# Binder variants against the AlpA family phage regulatory protein from Comamonas

Target, AlpA family phage regulatory protein: MTDSKAPAVASTSVSQQASRAPVVNTFQSARPKAAASLLGVGVSTFWRWAKEREDFPKARKLSSSCTVFDVQELMAWRDAQAKQ

Starting binder: SIYDKIKRALEYVLDNDPNIDVNTAIDLFVAAVDGALNASASSSSSSSSSSDAIDALKDRAIRKMSKRFGVDEDDVAELIMDELDAWLRRRAS

Structure prediction before any mutation:
């Protein structure tokens, strides 16, 4: 009784990369698209909140083409909004 | 500058139609986005929540422009958001 039970399929799964979340980052800045993703919104909604809400974290320009937000401030703001 | 790149890319696309002005092409782009918003929000009676729907269309347009013209999405969003906001405010007045 010989079965062709070769697990050759495993070699195809090599392109299956487990999305391993990075361990705690020491940096505290996020680009607008990444910052919006942290809040669960699109980048356009993120910028609208940044303009409309006085308590929203302020953008910081690192260069003429690099604008970031402080992640700790974003999370604190989100916690304040989510709290009942 | 990133603004110059977006403007040059729009001008390059407009080169296929020598009668189209750069400002007109931007208006047509925004109008297409606004038209898709209206079709999506047909069940809503008022546009009081239209800011969220417009934001969703802006995100789609930003992604499409970034991919088509090779400009970073964050740069496109920063440039286009001010122009789109000003344009929408003019229409509302």
């Amino acid at each position: 009784m010989t079965d062709s039970k070769a697990p050759a399929v495993a070699s195809t799964s090599v392109s299956q990369q487990a999305s391993r979340a990075p361990v705690v980052n020491t940096f505290q800045s996020a680009r607008p698209k990444a910052a919006a993703s942290l809040l669960g919104v699109g980048v356009s909604t993120f910028w609208r909140w940044a303009k409309e809400r006085e308590d929203f974290p302020k953008a910081r320009k690192l260069s003429s083409s690099c604008t970031v937000f402080d992640v700790q401030e974003l999370m604190a703001w989100r916690d304040a909004q989510a709290k009942q | 500058s990133i603004y110059d790149k977006i403007k040059r890319a729009l001008e390059y696309v407009l080169d296929n139609d020598p009668n189209i002005d750069v400002n007109t092409a931007i208006d047509l782009f925004v109008a297409a986005v606004d038209g898709a918003l209206n079709a999506s929000a047909s069940s809503s009676s008022s546009s009081s929540s239209s800011s969220d729907a417009i934001d969703a269309l802006k995100d789609r347009a930003i992604r499409k422009m970034s991919k088509r013209f090779g400009v970073d999405e964050d740069d496109v969003a920063e440039l286009i958001m001010d122009e789109l906001d000003a344009w929408l405010r003019r229409r509302a007045s």

Every structure and every binding outcome on this page was computed; none was measured.

## Valine in place of Asp55, leucine in place of Asp59

Here's the takeaway for valine in place of Asp55 with leucine in place of Asp59: binding was predicted to deteriorate. Both positions sit on the binder's helix 3. In the starting design, Asp55 packed against the target's Ser44 and Thr45, hydrogen-bonded to Thr45 and formed a salt bridge with Arg48. Asp59 packed on Gly42 and Ser44 and hydrogen-bonded with Val43 and Ser44. The variant gave no reliable pose, so its new contacts can't be read. The likely reason is that two nonpolar side chains replaced two charged ones where the target offers polar partners. The starting design remained the running best.

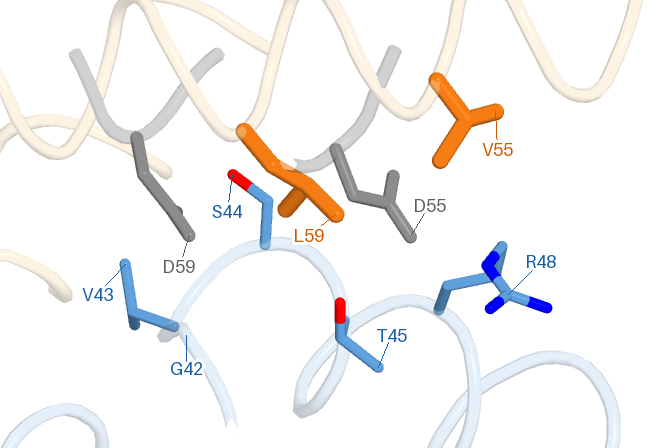
Close-up of valine in place of Asp55 and leucine in place of Asp59, with the old side chains gray, the new ones orange and the target's Gly42, Val43, Ser44, Thr45 and Arg48 blue; the variant is laid onto the earlier design's pose. Here and below, any dashes link polar atoms that lie close in one sampled model; a bond that most other predictions lack is treated as absent in the text.

## Asparagine in place of Asp82

Asparagine in place of Asp82 had a likely neutral binding outlook, with the variant predicted to rank about level with the running best. Asp82, on helix 4, had formed a salt bridge with the target's Lys51. Asn82 carries no charge and made no lasting contact with the target. The binder's own Asp85 picked up a salt bridge with Lys51 instead, which may be why the loss cost so little. The swap was not carried forward.

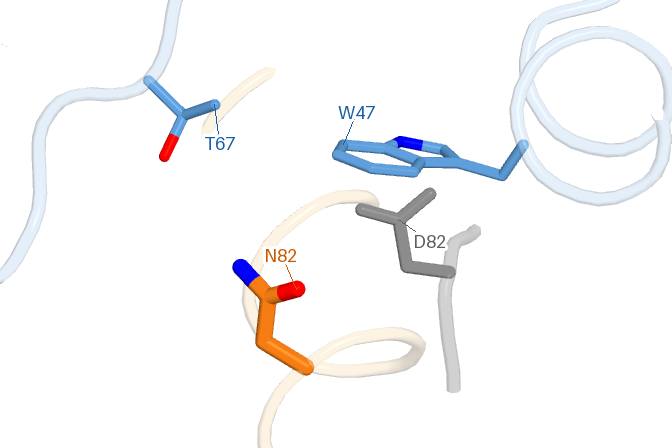
Close-up of asparagine in place of Asp82, with the old binder laid onto the new pose and the target's Trp47 and Thr67 drawn.

## Alanine in place of Met81

With alanine in place of Met81, the binder appeared to outbind the running best, by prediction. Met81, on helix 4, had packed against the target's Ser44 and Trp47. Ala81 kept only the packing on Trp47. A lost contact doesn't explain a gain, though the smaller side chain may have relieved some crowding beside the bulky tryptophan. This was the only swap in the variant, so the predicted gain belongs to it. Ala81 was carried forward.

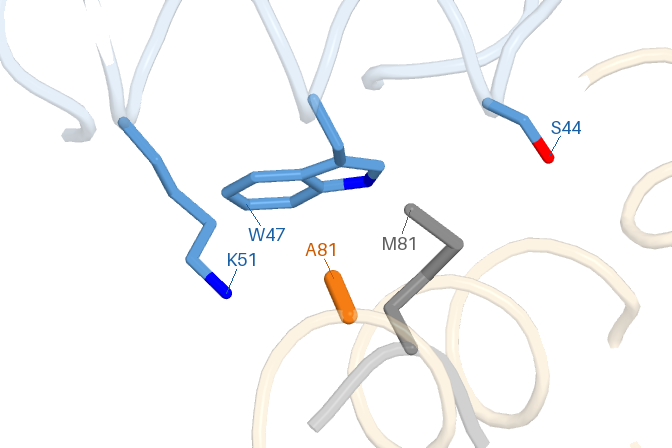
Close-up of alanine in place of Met81, with the target's Ser44, Trp47 and Lys51 drawn.

## Isoleucine in place of Lys58, serine in place of Glu78

Isoleucine in place of Lys58 and serine in place of Glu78, when placed in the running best, shifted predicted binding strongly in the unfavorable direction. Lys58, on helix 3, had packed on the target's Ser44. Glu78, on helix 4, had done more: it packed on Trp47, formed a salt bridge with Lys61 and hydrogen-bonded to Thr67. The model could not place the variant with any confidence. Serine has no charge to offer Lys61, which probably contributed, but the two swaps were never separated. Neither was kept.

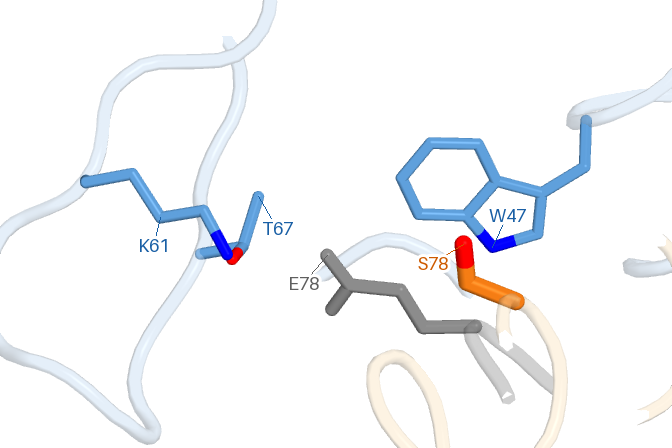
Close-up of serine in place of Glu78, laid onto the earlier design's pose, with the target's Trp47, Lys61 and Thr67 drawn.

## Glutamine in place of Ser51, glutamate in place of Asp75, asparagine in place of Asp82

Outcome of glutamine in place of Ser51, glutamate in place of Asp75 and asparagine in place of Asp82: the complex with the target was predicted to be more stable than with the running best. On helix 3, Ser51 had only grazed the target's Arg48, while the longer Gln51 packed against it. On helix 4, Glu75 stayed as loosely placed near Arg31 and Ser65 as Asp75 had been. Asn82, also on helix 4, gained a hydrogen bond to Lys51, where Asp82 had made only slight contact in this background. The new contacts at 51 and 82 are plausible sources of the gain, but the variant doesn't show which swap mattered. All three were carried forward.

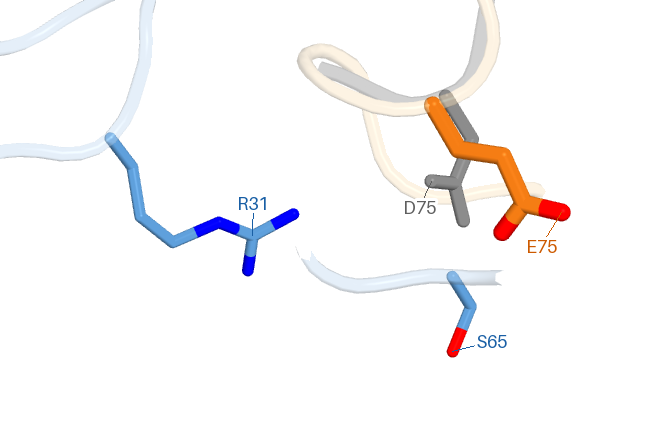
Close-up of glutamate in place of Asp75, with the target's Arg31 and Ser65 drawn.

## Aspartate in place of Gln51, asparagine in place of Glu75, methionine in place of Ala81

The binder bearing aspartate in place of Gln51, asparagine in place of Glu75 and methionine in place of Ala81 was predicted to engage the target less tightly than the running best did. Asp51 fell back to a glancing contact with the target's Arg48, despite its opposite charge; its shorter side chain may be the reason. Asn75 changed little near Arg31 and Ser65. Met81 packed on both Trp47 and Lys51, yet the binder's Glu78 lost its packing on Thr67 and Asn82 lost its hydrogen bond to Lys51. The swaps can't be ranked against one another, and none was kept.

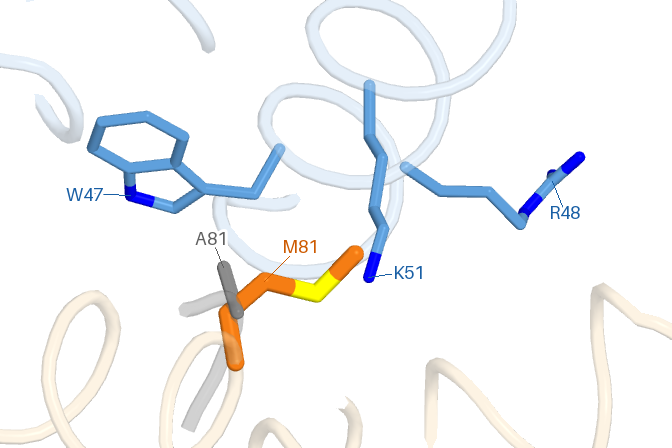
Close-up of methionine in place of Ala81, with the target's Trp47, Arg48 and Lys51 drawn.

## Asparagine in place of Asp59, phenylalanine in place of Ile62, valine in place of Ala77

Here's the takeaway for asparagine in place of Asp59, phenylalanine in place of Ile62 and valine in place of Ala77: predicted binding deteriorated badly. Asp59 had packed on the target's Ser44 and hydrogen-bonded to it through both side chain and backbone. Ile62, also on helix 3, sat lightly against Val43 and Ser44, and Ala77, on helix 4, packed on Val43. No dependable pose came back. Both phenylalanine and valine are larger than the residues they replaced, so crowding near Val43 is a possible cause. The running best stood.

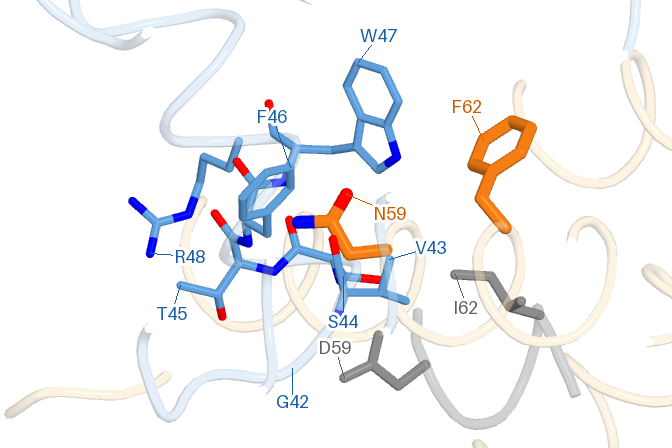
Close-up of asparagine in place of Asp59 and phenylalanine in place of Ile62, laid onto the earlier design's pose, with the target's residues from Gly42 to Arg48 drawn.

## Serine in place of Asp59, leucine in place of Ala81

Serine in place of Asp59 with leucine in place of Ala81 had a clearly negative predicted binding outlook, far below the running best. Asp59 had held its hydrogen bonds and packing at the target's Ser44, while Ala81 packed on Trp47. The variant's pose was too uncertain to show what replaced them. Serine is polar but uncharged and smaller, so it may be a poor stand-in for aspartate here. The bulkier Leu81 could equally have done the harm. Both swaps were dropped.

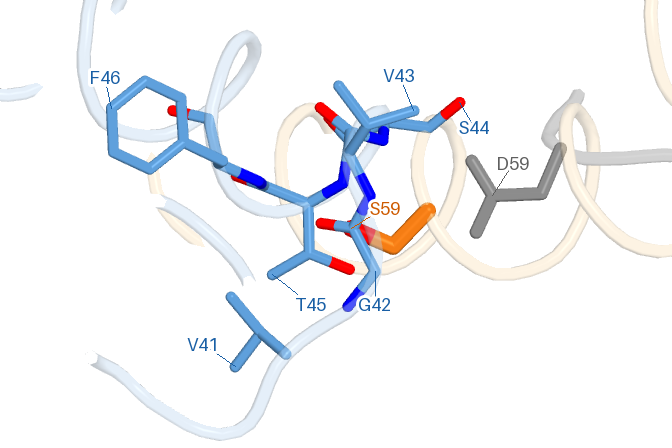
Close-up of serine in place of Asp59, laid onto the earlier design's pose, with the target's residues from Val41 to Phe46 drawn.

## Glutamine in place of Asp74, arginine in place of Glu78

With glutamine in place of Asp74 and arginine in place of Glu78, the binder appeared, by prediction, to underperform the running best by a wide margin. Both sit on helix 4. Asp74 had packed on the target's Arg31 and Pro32, formed a salt bridge with Arg31 and hydrogen-bonded to the backbone of Lys33. Glu78 had paired with Lys61 while also contacting Trp47 and Thr67. The modelled complex was not trustworthy enough to read. Arg78 would set a positive charge near the positive Lys61, and Gln74 gives up the charge that suited Arg31. Neither swap was kept.

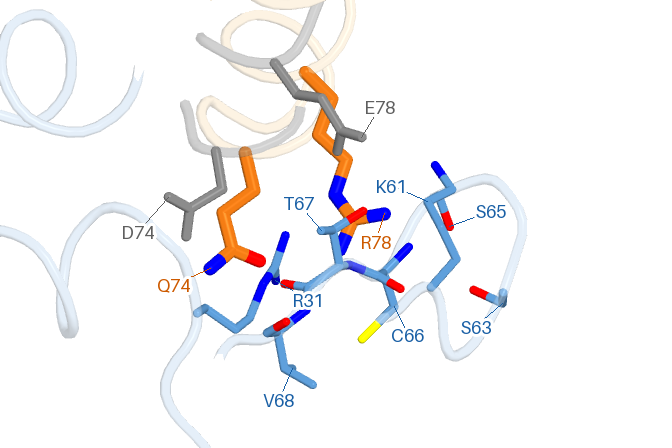
Close-up of glutamine in place of Asp74 and arginine in place of Glu78, laid onto the earlier design's pose, with the target's Arg31, Lys61, Ser63, Ser65, Cys66, Thr67 and Val68 drawn.

## Threonine in place of Ile62, phenylalanine in place of Glu73

Threonine in place of Ile62 and phenylalanine in place of Glu73, when placed in the running best, shifted predicted binding sharply away from the target. Ile62 had made light contact with the target's Val43 and Ser44. Glu73, at the start of helix 4, had formed a salt bridge with Lys33. Again there was no pose firm enough to interpret. Phenylalanine can't form that salt bridge, which probably hurt, though the share due to Thr62 is unknown. The running best was unchanged.

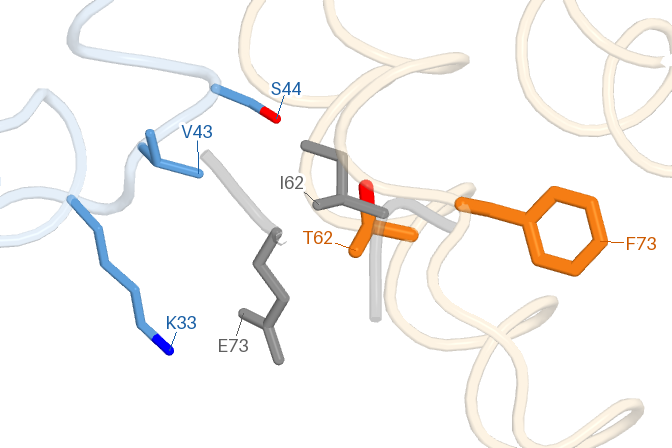
Close-up of phenylalanine in place of Glu73 and threonine in place of Ile62, laid onto the earlier design's pose, with the target's Lys33, Val43 and Ser44 drawn.

## Methionine in place of Ser50, glutamine in place of Lys58

Outcome of methionine in place of Ser50 and glutamine in place of Lys58: a predicted stabilization of the complex with the target. Both positions are on helix 3. Neither Ser50 nor Met50 made steady contact with the target, and Gln58 packed on Ser44 just as Lys58 had. Elsewhere, the binder's Asp55 lost its packing on Arg48 and Asp59 its packing on Ser44. These contacts don't explain the improvement. Both swaps were carried forward together.

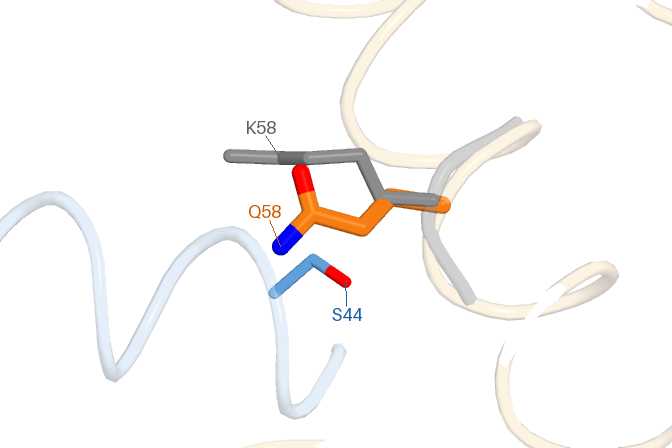
Close-up of glutamine in place of Lys58, with the target's Ser44 drawn.

## Tyrosine in place of Asp59, methionine in place of Ala81

The binder bearing tyrosine in place of Asp59 and methionine in place of Ala81 was predicted to engage the target far less tightly than the running best did. Asp59 had packed on the target's Gly42 and hydrogen-bonded with Val43 and Ser44; Ala81 had packed on Trp47. The variant's placement on the target was unreliable. Tyrosine is much larger than aspartate and lacks its charge, so it was probably a poor fit, but Met81 may have added to the loss. Neither was kept.

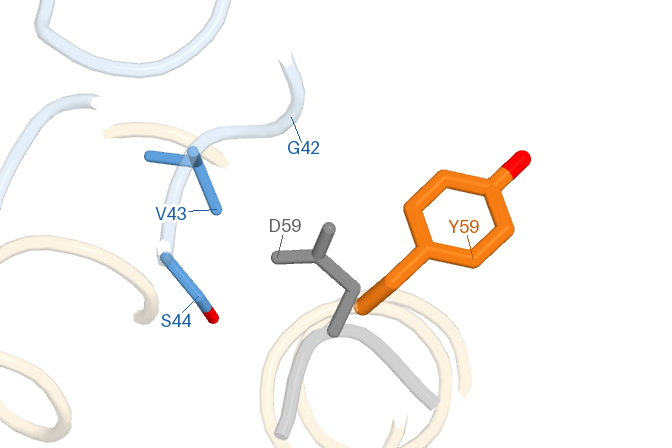
Close-up of tyrosine in place of Asp59, laid onto the earlier design's pose, with the target's Gly42, Val43 and Ser44 drawn.

## Arginine in place of Gly35, alanine in place of Arg60

Here's the takeaway for arginine in place of Gly35, on helix 2, with alanine in place of Arg60, on helix 3: predicted binding improved. Neither position had a steady contact with the target before or after. The only listed change was a loss, with the binder's Asp59 no longer packing on Gly42. The interface therefore offers no explanation, and the two swaps share the result. Both were carried forward.

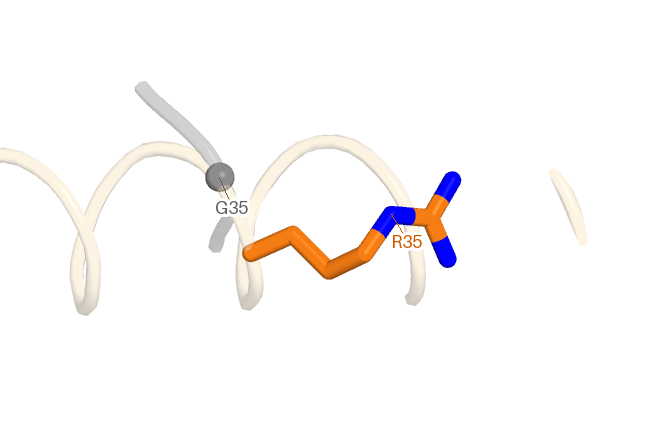
Close-up of arginine in place of Gly35, with no target residue close enough to be drawn.

## Arginine in place of Asn23, alanine in place of Ser43

Arginine in place of Asn23 and alanine in place of Ser43 had a likely neutral binding outlook, with no clear predicted difference from the running best. Residue 23 lies on helix 2 and residue 43 in a loop. Neither touched the target steadily in either form, which fits the flat result. The swaps were not carried forward.

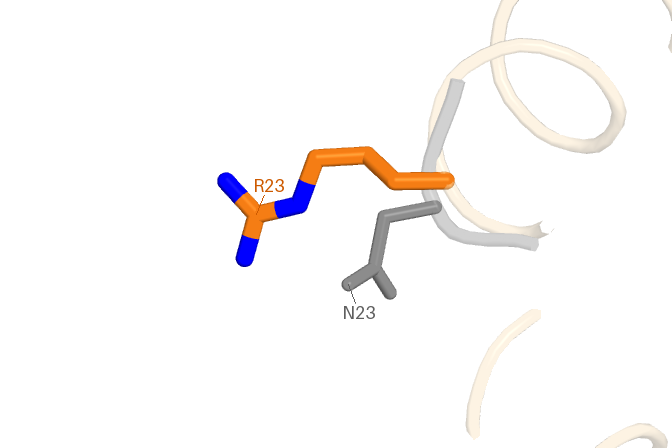
Close-up of arginine in place of Asn23, with no target residue close enough to be drawn.

## Alanine in place of Asp55, asparagine in place of Asp72, phenylalanine in place of Glu78

With alanine in place of Asp55, asparagine in place of Asp72 and phenylalanine in place of Glu78, the binder appeared to fall far short of the running best in predicted binding. Asp55 had served Ser44, Thr45 and Arg48 on the target; Asp72, in the loop before helix 4, had formed a salt bridge with Arg31; Glu78 had joined Trp47, Lys61 and Thr67. No convincing pose emerged. Three negative charges facing positive target residues were removed at once, a likely cause, though not one that can be divided among them. All three swaps were dropped.

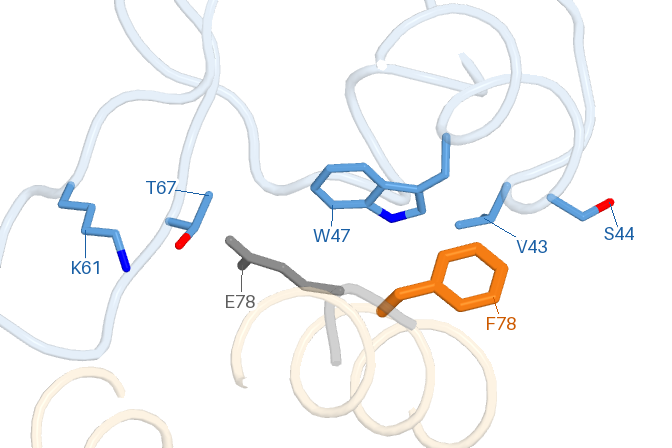
Close-up of phenylalanine in place of Glu78, with the target's Val43, Ser44, Trp47, Lys61 and Thr67 drawn.

## Alanine in place of Ser40, histidine in place of Phe69

Alanine in place of Ser40, on helix 2, and histidine in place of Phe69, on helix 3, when placed in the running best, shifted predicted binding heavily against the complex. Neither position touched the target steadily before or after, and the binder's Glu75 even gained packing on Ser65. The contacts don't account for the drop. Phe69 may instead support the binder's own fold, where a more polar histidine could be unwelcome. The running best was kept.

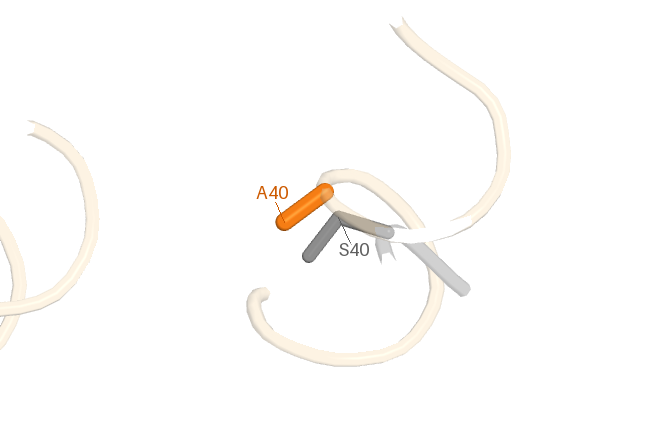
Close-up of alanine in place of Ser40, with the old binder laid onto the new pose and no target residue close enough to be drawn.

## Glycine in place of Ser44

Outcome of glycine in place of the binder's Ser44: the complex with the target was predicted to be about as stable as before. This loop residue made no steady contact with the target in either form. The binder's Asp74 gained packing on Lys33, without a visible benefit in the prediction. The swap was not carried forward.

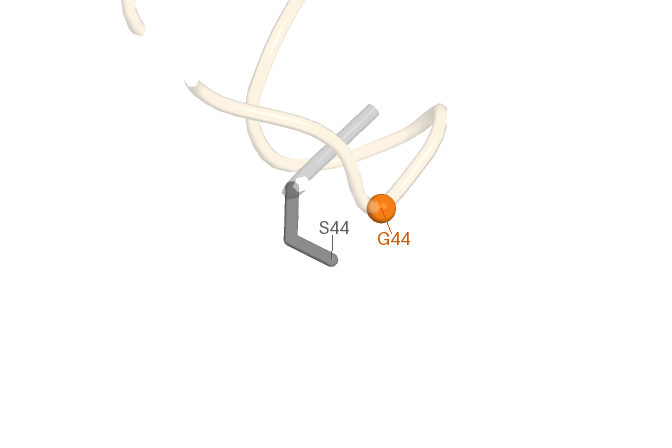
Close-up of glycine in place of the binder's Ser44, with the old binder laid onto the new pose and no target residue close enough to be drawn.

## Serine in place of Gln51, glutamine in place of Glu75, tryptophan in place of Glu78

The binder bearing serine in place of Gln51, glutamine in place of Glu75 and tryptophan in place of Glu78 was predicted to engage the target much less tightly than the running best did. Gln51 had packed on and hydrogen-bonded to the target's Arg48, Glu75 had sat loosely by Ser65, and Glu78 had held Trp47, Lys61 and Thr67. The new arrangement could not be modelled with confidence. Tryptophan can't replace the negative charge beside Lys61, a probable part of the loss. None of the swaps was kept.

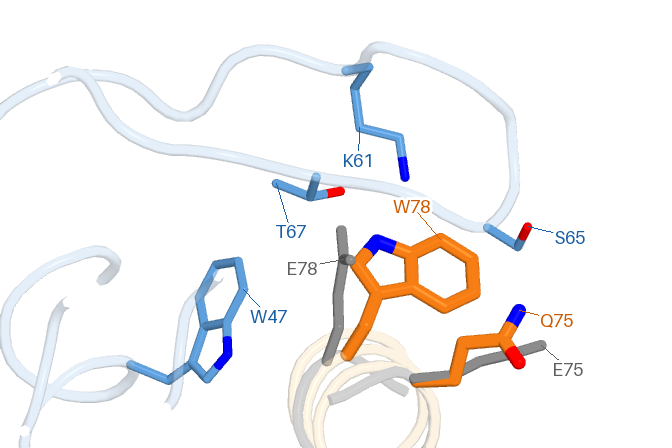
Close-up of tryptophan in place of Glu78 and glutamine in place of Glu75, laid onto the earlier design's pose, with the target's Trp47, Lys61, Ser65 and Thr67 drawn.

## Threonine in place of Asp17, phenylalanine in place of Trp87

Here's the takeaway for threonine in place of Asp17, in a loop, and phenylalanine in place of Trp87, on helix 4: predicted binding held steady. Neither residue touched the target steadily before or after. The binder's Asp55 lost its hydrogen bond to and packing on Thr45, and Asp59 lost its backbone hydrogen bond to Ser44, yet the prediction barely moved. The contacts don't explain why. The swaps were not carried forward.

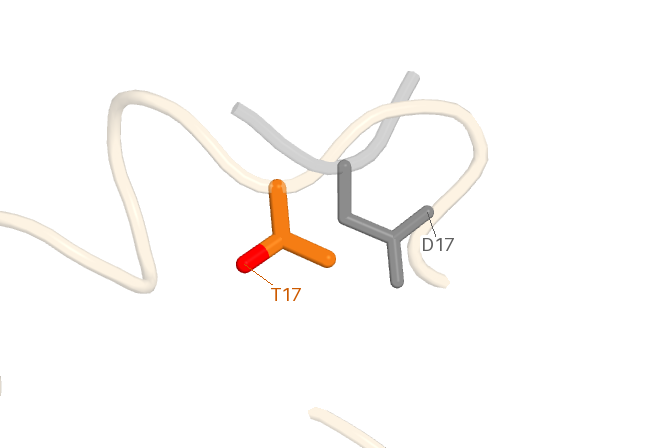
Close-up of threonine in place of Asp17, with no target residue close enough to be drawn.

## The final design

The overall best was the variant with Arg35 and Ala60, which also carried Met50, Gln51, Gln58, Glu75, Ala81 and Asn82. It was predicted to bind far better than the starting design, with a confidently modelled interface.

Final binder: SIYDKIKRALEYVLDNDPNIDVNTAIDLFVAAVDRALNASASSSSSSSSMQDAIDALQDAAIRKMSKRFGVDEDEVAELIANELDAWLRRRAS

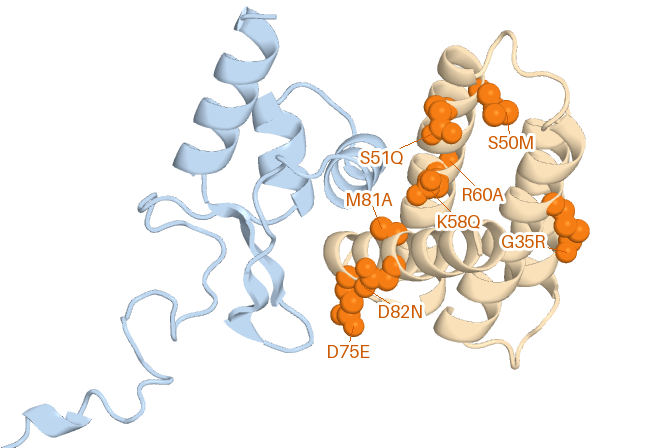
The whole final complex, with the target pale blue, the binder pale orange and the side chains that differ from the start shown as orange spheres.

## What this target wants from a binder

The predictions favor a negatively charged binder face against the target's positive residues. Asp55 faces Arg48, Asp72 and Asp74 face Arg31, Glu73 faces Lys33, and Glu78 faces Lys61. Every variant that replaced one of these acids ranked worse, usually by a lot, but always with other swaps alongside. Glu78 has the broadest support: serine, arginine, phenylalanine and tryptophan all appeared in variants that fell far behind.

Asp59 is favored at the target's Ser44, where leucine, asparagine, serine and tyrosine all came with losses. Near Trp47, a small side chain is favored at position 81. Alanine improved the prediction on its own, and variants returning to methionine or trying leucine did worse in company with other swaps. Keeping Ala77 small against Val43 is a reasonable, less tested choice.

Longer polar side chains look suitable at two helix 3 positions: Gln51 by Arg48 and Gln58 by Ser44. Asn82 is acceptable by Lys51, since it was neutral alone and part of a later gain. The predictions advise against removing acids from the charged face, or adding bulk at 81. They also advise care away from the interface, because swaps without target contacts ranged from helpful to strongly harmful.